# Substitutions in a nanobody against a Clostridium perfringens fibronectin type III domain protein

The target was a fibronectin type III domain-containing protein from Clostridium perfringens, possibly just one domain of it: AYINAIKVMNDDNVKDENIKIATNTLNQAALGLKENPLTTPPDVGDARVEAIGIESSTLMLRWTLVPDAASYNVYRVDNLTGEEILLTNTTSLYYRVSDLAPGVTYTFKVKAINKNGIEGALPSINVTTKFILDKERPSDVKN

The starting binder was a nanobody (VHH): DVQLQASGGGSVQAGGSLRLSCVASQNIPSDDYMGWYRQVPGSQRERVALILDDYIEYAGSVEGRFTISRDNAKNSIYLQMNNLKPEDSAVYYCRADIWGEYWGQGTQVTVSS

Modelled complex:
Amino acid sequence: AYINAIKVMNDDNVKDENIKIATNTLNQAALGLKENPLTTPPDVGDARVEAIGIESSTLMLRWTLVPDAASYNVYRVDNLTGEEILLTNTTSLYYRVSDLAPGVTYTFKVKAINKNGIEGALPSINVTTKFILDKERPSDVKN
Amino acid sequence: DVQLQASGGGSVQAGGSLRLSCVASQNIPSDDYMGWYRQVPGSQRERVALILDDYIEYAGSVEGRFTISRDNAKNSIYLQMNNLKPEDSAVYYCRADIWGEYWGQGTQVTVSS
């Protein structure tokens, strides 16, 4: 099926291939220092993710604005396999994660997505949900 | 170290209104998480409302009846509770997440039918 799509798009592929060849030639002539905007991830800078409003079955993720982002993908990382499970795509800077098990450490990732669809990952965060008993007396603990 | 003082609870008849206040011991940046939670005896504490910067979220059971607001000059958040129902009876706690999780002491709300 994808082979037939390639044949149907052959004229467009030739034009796109010429653009890619010219771009690669310019990059090689500049000794490869110029970034290719079609493959360059967004500059995430010092952007960070944090977990707030932590409860036994839910929490809120929030993160720093990445100026080059058109949107963000939010992932939970499966602790056993390392698989990144997509939770949402959003233009907001926060997301409520639900249906979590109490007392479990989760890993979350947020990836900024630029206008070309390229992902740039912010540093991941580990967060442990509350035990049910921990929610009953939090104000008695000195902080 | 942040201390939170919740107040404004009391007894009202169903359909009535109450306004809860929570005063922080120090300035709370507007982009920090603050919220109201409630607990009925024998149940887990549940989130009622939160405010984070311009983002506000309510529990479905109170949406349209409760309004959270913030007064940064007074280091305070409020919960205006209108059209109260007996199932809103609970101890209400304010919470702030500022380099750690902080809770106020509870204030009792009792709604009689």

Numbering runs sequentially along each chain and follows no antibody scheme. All structures and binding changes were predicted computationally, and none was confirmed by measurement.

The target site combined strand residues I52, M60, R62, Y94 and R96 with loop residues G53 to S56, T58, K130 and I132, offering nonpolar surface, exposed backbone and several charges. The binder approached it with all three CDRs and part of its framework, where Y37 and R47 engaged target E55.

## Y33Q/D97F

In the binder's CDR1, Y33 rested against target I52 and G53. D97, in CDR3, also touched target I52 and hydrogen-bonded to the G53 backbone. Replacing both was predicted to be very harmful, and no reliable pose emerged. Phenylalanine cannot make a side-chain hydrogen bond and glutamine lacks a ring, so either change could have been responsible.

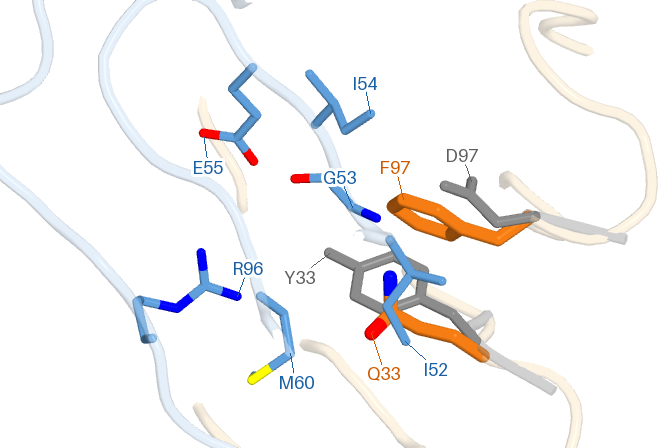
Y33Q/D97F laid onto the earlier pose near target I52 and G53, with old side chains gray, new ones orange and target residues blue. In every panel, a dashed line is a polar contact in that particular model; only those that persist from model to model count as bonds in the text.

## Y55R

The binder's Y55, in CDR2, lay against target M60 and Y94. Arginine here was far inferior by the score, and the binder could not be placed with confidence. A flexible cation was probably a poor substitute for a ring on this methionine and aromatic surface.

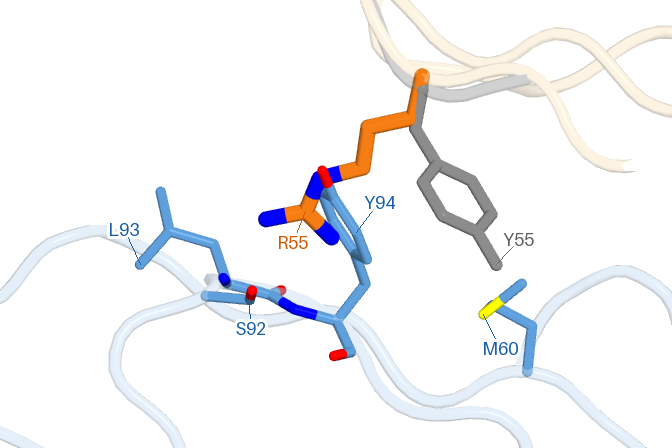
Y55R laid onto the earlier pose, with target M60 and Y94.

## L52M/Y55R

This variant paired Y55R with a change at the binder's L52, a CDR2 residue touching target I52 and Y94. The prediction was for great harm, again without a dependable pose. Since Y55R had done as much alone, this said little about methionine.

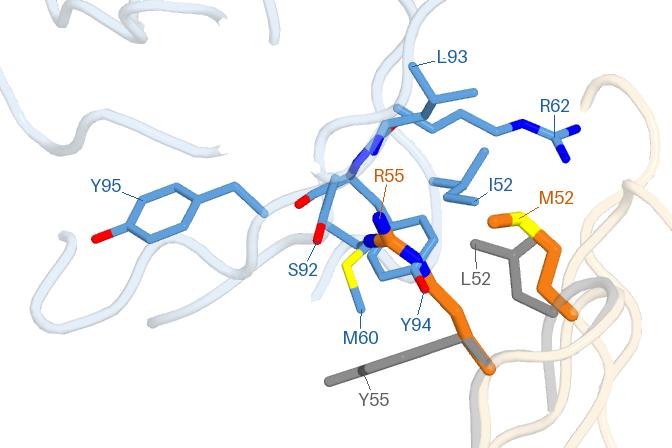
L52M/Y55R laid onto the earlier pose, with target I52, M60, R62 and Y94.

## D32T/I98Y

The binder's D32, in CDR1, formed a salt bridge with target R62, while I98, in CDR3, had no lasting target contact. The pair was predicted to be helpful and became the running best.

Neither new side chain steadily touched the target. However, binder D31 took over the salt bridge to R62, and Y33 reached target M60. Framework Q44 and R47 lost their packing against target I132 and R96, respectively. The benefit may have come from the loops settling differently, and could not be assigned to either substitution.

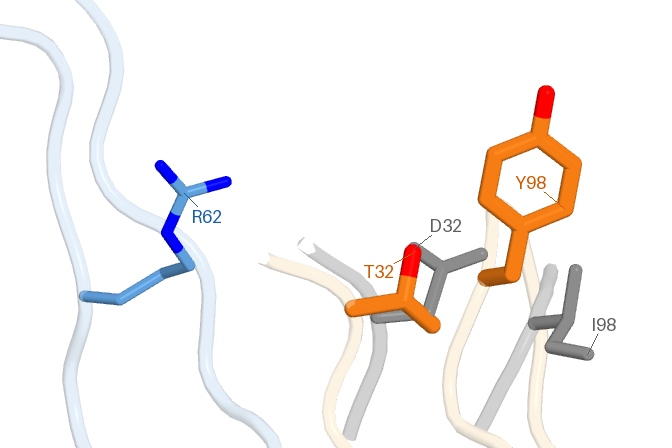
D32T/I98Y, shown with target R62.

## Y55R with T32 and Y98 in place

In the new running best, binder Y55 still covered target M60 and Y94. Arginine was once more far inferior by the score. The pose shifted, leaving R55 only grazing target R62. The binder also lost the D31 salt bridge and the packing of L50 and E57, suggesting that the tyrosine helped position its neighbors.

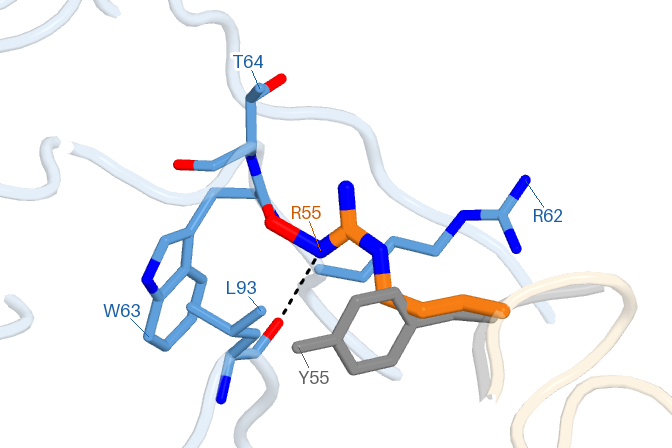
Y55R with the old binder laid onto the new pose, near target R62, W63, T64 and L93.

## L50I

The binder's L50, in CDR2, sat against target M60. Its isomer isoleucine was superior by the score and was carried forward. I50 only brushed M60, while binder R47 regained its packing against target R96. The branch nearer the backbone may have suited the neighboring side chains, though the contacts offered no clear explanation.

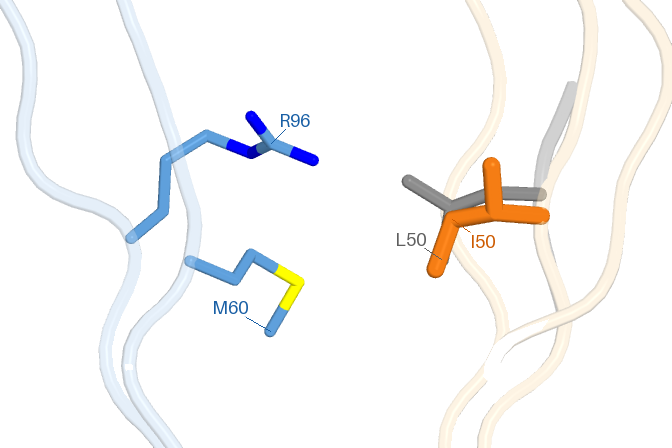
L50I, shown with target M60 and R96.

## Y55R with I50 in place

The binder's Y55, still against target M60 and Y94, was exchanged for arginine in this background too. It was predicted to be very harmful, and no trustworthy pose was found. Isoleucine at 50 had apparently not reduced the need for the ring.

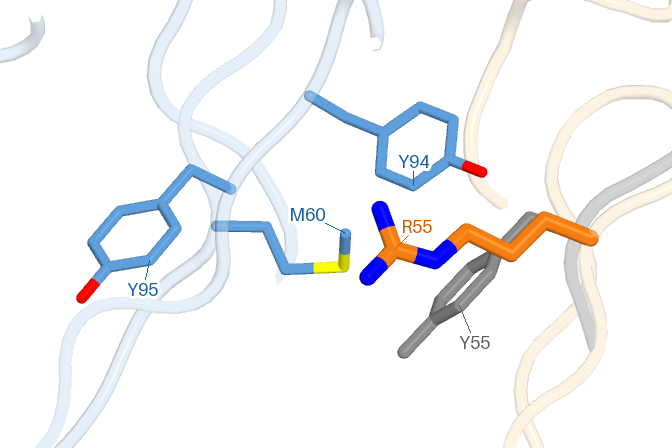
Y55R laid onto the earlier pose, with target M60, Y94 and Y95.

## L52M/Y55R with I50 in place

This pair again replaced the two CDR2 residues that shared target Y94, with L52 also touching target I52 and Y55 touching M60. By the score it was far inferior to the running best. The placement was uncertain, and Y55R alone was enough to account for the result.

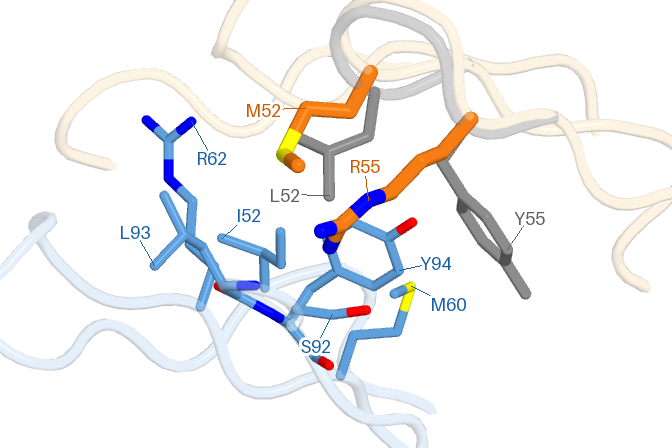
L52M/Y55R laid onto the earlier pose, near target I52, M60, R62 and Y94.

## L52M/W99K

Here the binder's L52, against target I52 and Y94, was changed together with W99, a CDR3 residue with no persistent target contact. The combination was predicted to be helpful and became the running best.

M52 kept target Y94 and exchanged I52 for M60 and R62, while K99 made no steady contact. Binder Y33 gained a hydrogen bond to target R96, and D31 lost its salt bridge. Methionine's longer, flexible chain plausibly fitted across the strands, but a contribution from K99 could not be excluded.

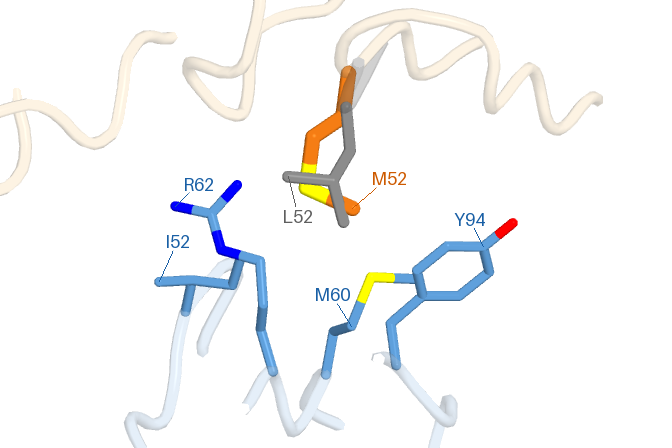
L52M, shown with target I52, M60, R62 and Y94.

## R95L/D97A

Both of these CDR3 residues held target backbone. R95 lay against G53 and hydrogen-bonded to I54, while D97 touched I52 and bonded to G53. Their joint replacement was predicted to do great harm. Neither new residue kept a steady contact, the pose moved, and binder M52 left target M60. Nonpolar side chains could not supply those hydrogen bonds, which likely anchored the target loop.

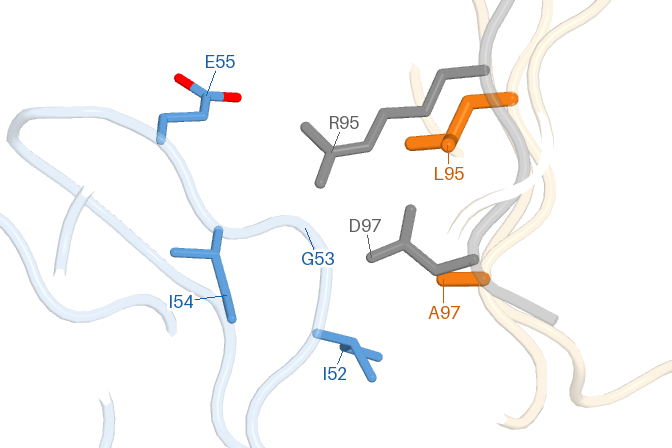
R95L/D97A, shown with target I52, G53, I54 and E55.

## D31P/Y33L

In CDR1, binder D31 made a backbone hydrogen bond to target R62. Y33 by now touched target I52, G53 and M60 and bonded to R96. This variant proved far inferior by the score.

In the shifted pose, P31 had no lasting contact, L33 kept only I52, and binder E57 no longer lay against R96. Leucine lacks tyrosine's reach and hydroxyl, and proline restricts the backbone, so both may have contributed.

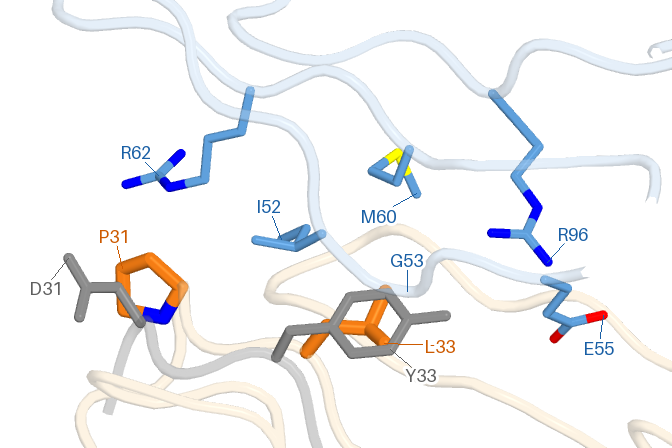
D31P/Y33L, shown with target I52, G53, M60, R62 and R96.

## M52Q

The binder's M52 spanned target M60, R62 and Y94. Glutamine, similar in length but polar, was predicted to be very harmful. Q52 made only glancing contact with those residues and target I52. A restored salt bridge from binder D31 to R62 and a new hydrogen bond from binder D54 to Y94 did not compensate. The position seemed to need nonpolar packing, which leucine and methionine had both provided.

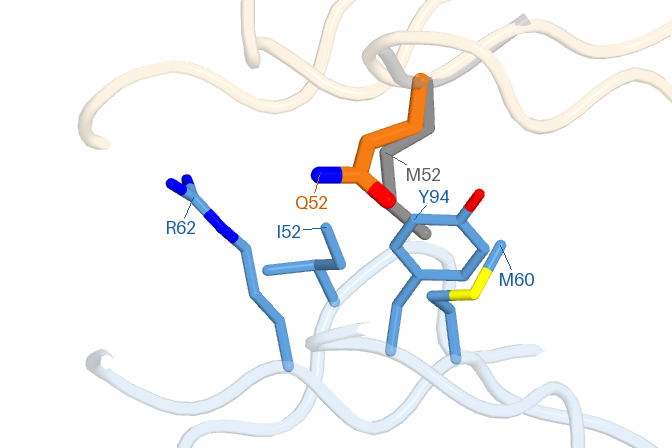
M52Q with the old binder laid onto the new pose, near target I52, M60, R62 and Y94.

## D31Q/Y33M

This variant changed binder D31, with its backbone bond to target R62, and Y33, which reached target I52, G53, M60 and R96. It was inferior by the score. The binder adopted a different pose, with Q31 touching target L93 and bonding to its backbone, and M33 against R62. Losing the tyrosine may have freed CDR1 to relocate, although neither substitution was tested alone.

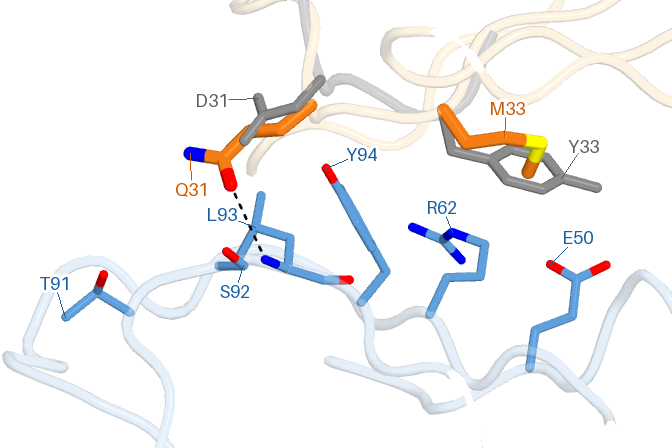
D31Q/Y33M with the old binder laid onto the new pose, near target R62, L93 and Y94.

## Y55R/R95N

The binder's Y55 lay against target M60 and Y94, and its R95 held the target loop at G53 and I54. Changing both was predicted to be severely harmful and left no credible pose. Asparagine may have been too short to reach the loop, but Y55R obscured any separate effect.

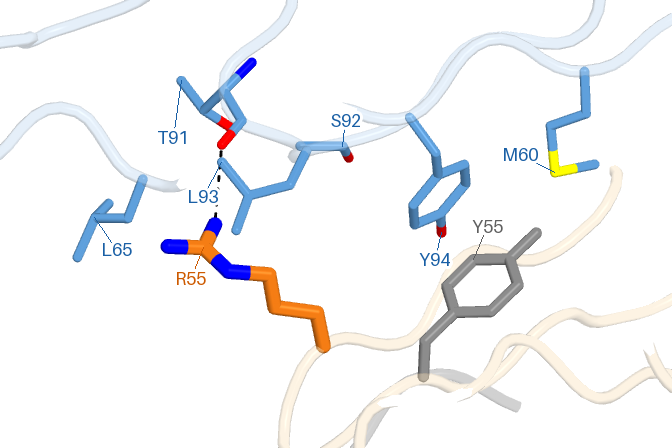
Y55R, shown with target M60, L93 and Y94.

## D97Q

The binder's D97, touching target I52 and bonded to the G53 backbone, was now changed alone. Glutamine came out far inferior by the score. It kept both contacts, yet the pose shifted and binder M52 traded target M60 for I52. Aspartate's short reach or its charge, absent from every replacement tried, may have held the binder in register.

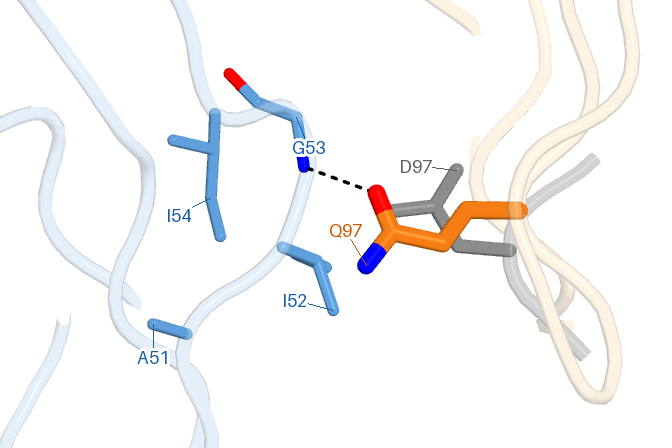
D97Q, shown with target A51, I52, G53 and I54.

## D31G/E57K

The binder's D31 bonded through its backbone to target R62, while E57, in CDR2, lay against target R96 and formed a salt bridge with it. The pair was predicted to be harmful. G31 preserved the backbone bond, but K57 had no steady contact. Reversing the charge beside an arginine was the likelier cause, though glycine may also have loosened CDR1.

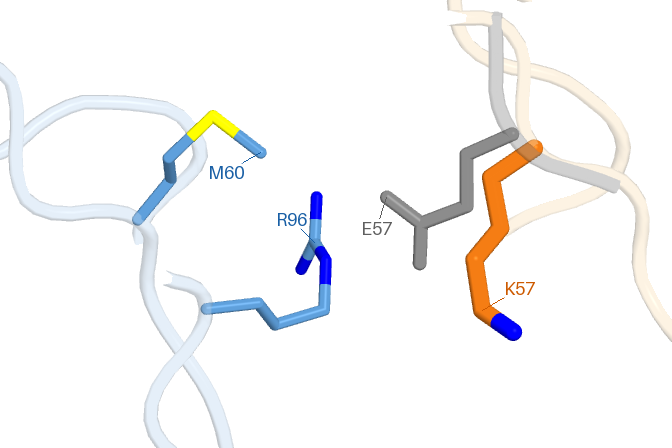
E57K, shown with target M60 and R96.

## E57K/E101T

These substitutions removed the salt bridges from binder E57 to target R96 and from binder E101, in CDR3, to target K130. The predicted harm was large, and the binder had no well-defined pose. The outcome was worse than for D31G/E57K, which suggested that E101 also mattered, although it was never changed alone.

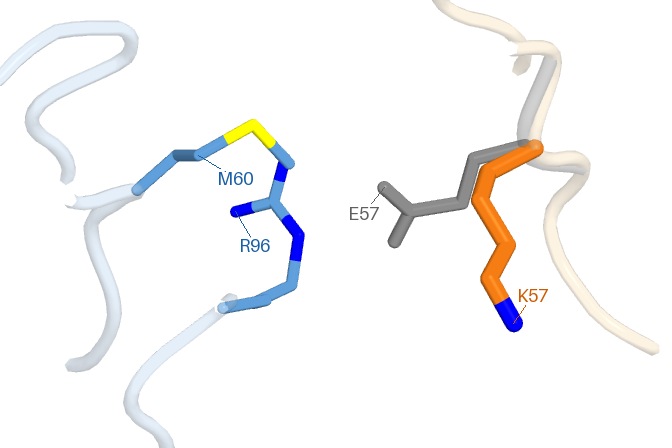
E57K laid onto the earlier pose, with target M60 and R96.

## The final design and what the target wants

The best design carried D32T, L50I, L52M, I98Y and W99K. It was far superior to the start by the score, with a confidently predicted interface.

Its sequence was: DVQLQASGGGSVQAGGSLRLSCVASQNIPSDTYMGWYRQVPGSQRERVAIIMDDYIEYAGSVEGRFTISRDNAKNSIYLQMNNLKPEDSAVYYCRADYKGEYWGQGTQVTVSS

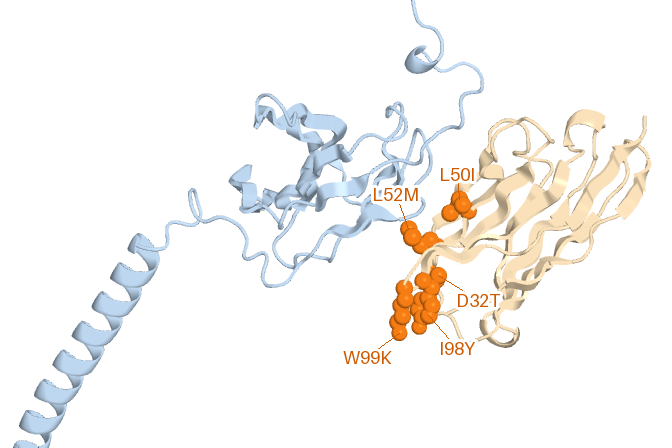
The whole final complex, with the target pale blue, the binder pale orange and side chains that differ from the start as orange spheres.

The predictions favored nonpolar and aromatic cover for target M60 and Y94, supplied by tyrosine at binder position 55 and methionine at 52, with isoleucine preferred to leucine at 50. They also favored keeping binder Y33, which bridged target I52, G53, M60 and R96, although it was only replaced in pairs.

Around that core, the preferred design used binder D97 and R95 to hydrogen-bond to the target's G53 and I54 backbone, and acidic E57 and E101 to meet target R96 and K130. Framework Y37 and R47 engaged target E55 but were never varied. Binder positions 32, 98 and 99 accepted changes and made no steady contact in the final model.

The clearest things to avoid, by these predictions, were arginine at binder position 55 and glutamine at 52 or 97. Paired substitutions also argued against lysine at 57 and against stripping CDR3 of its hydrogen-bonding side chains.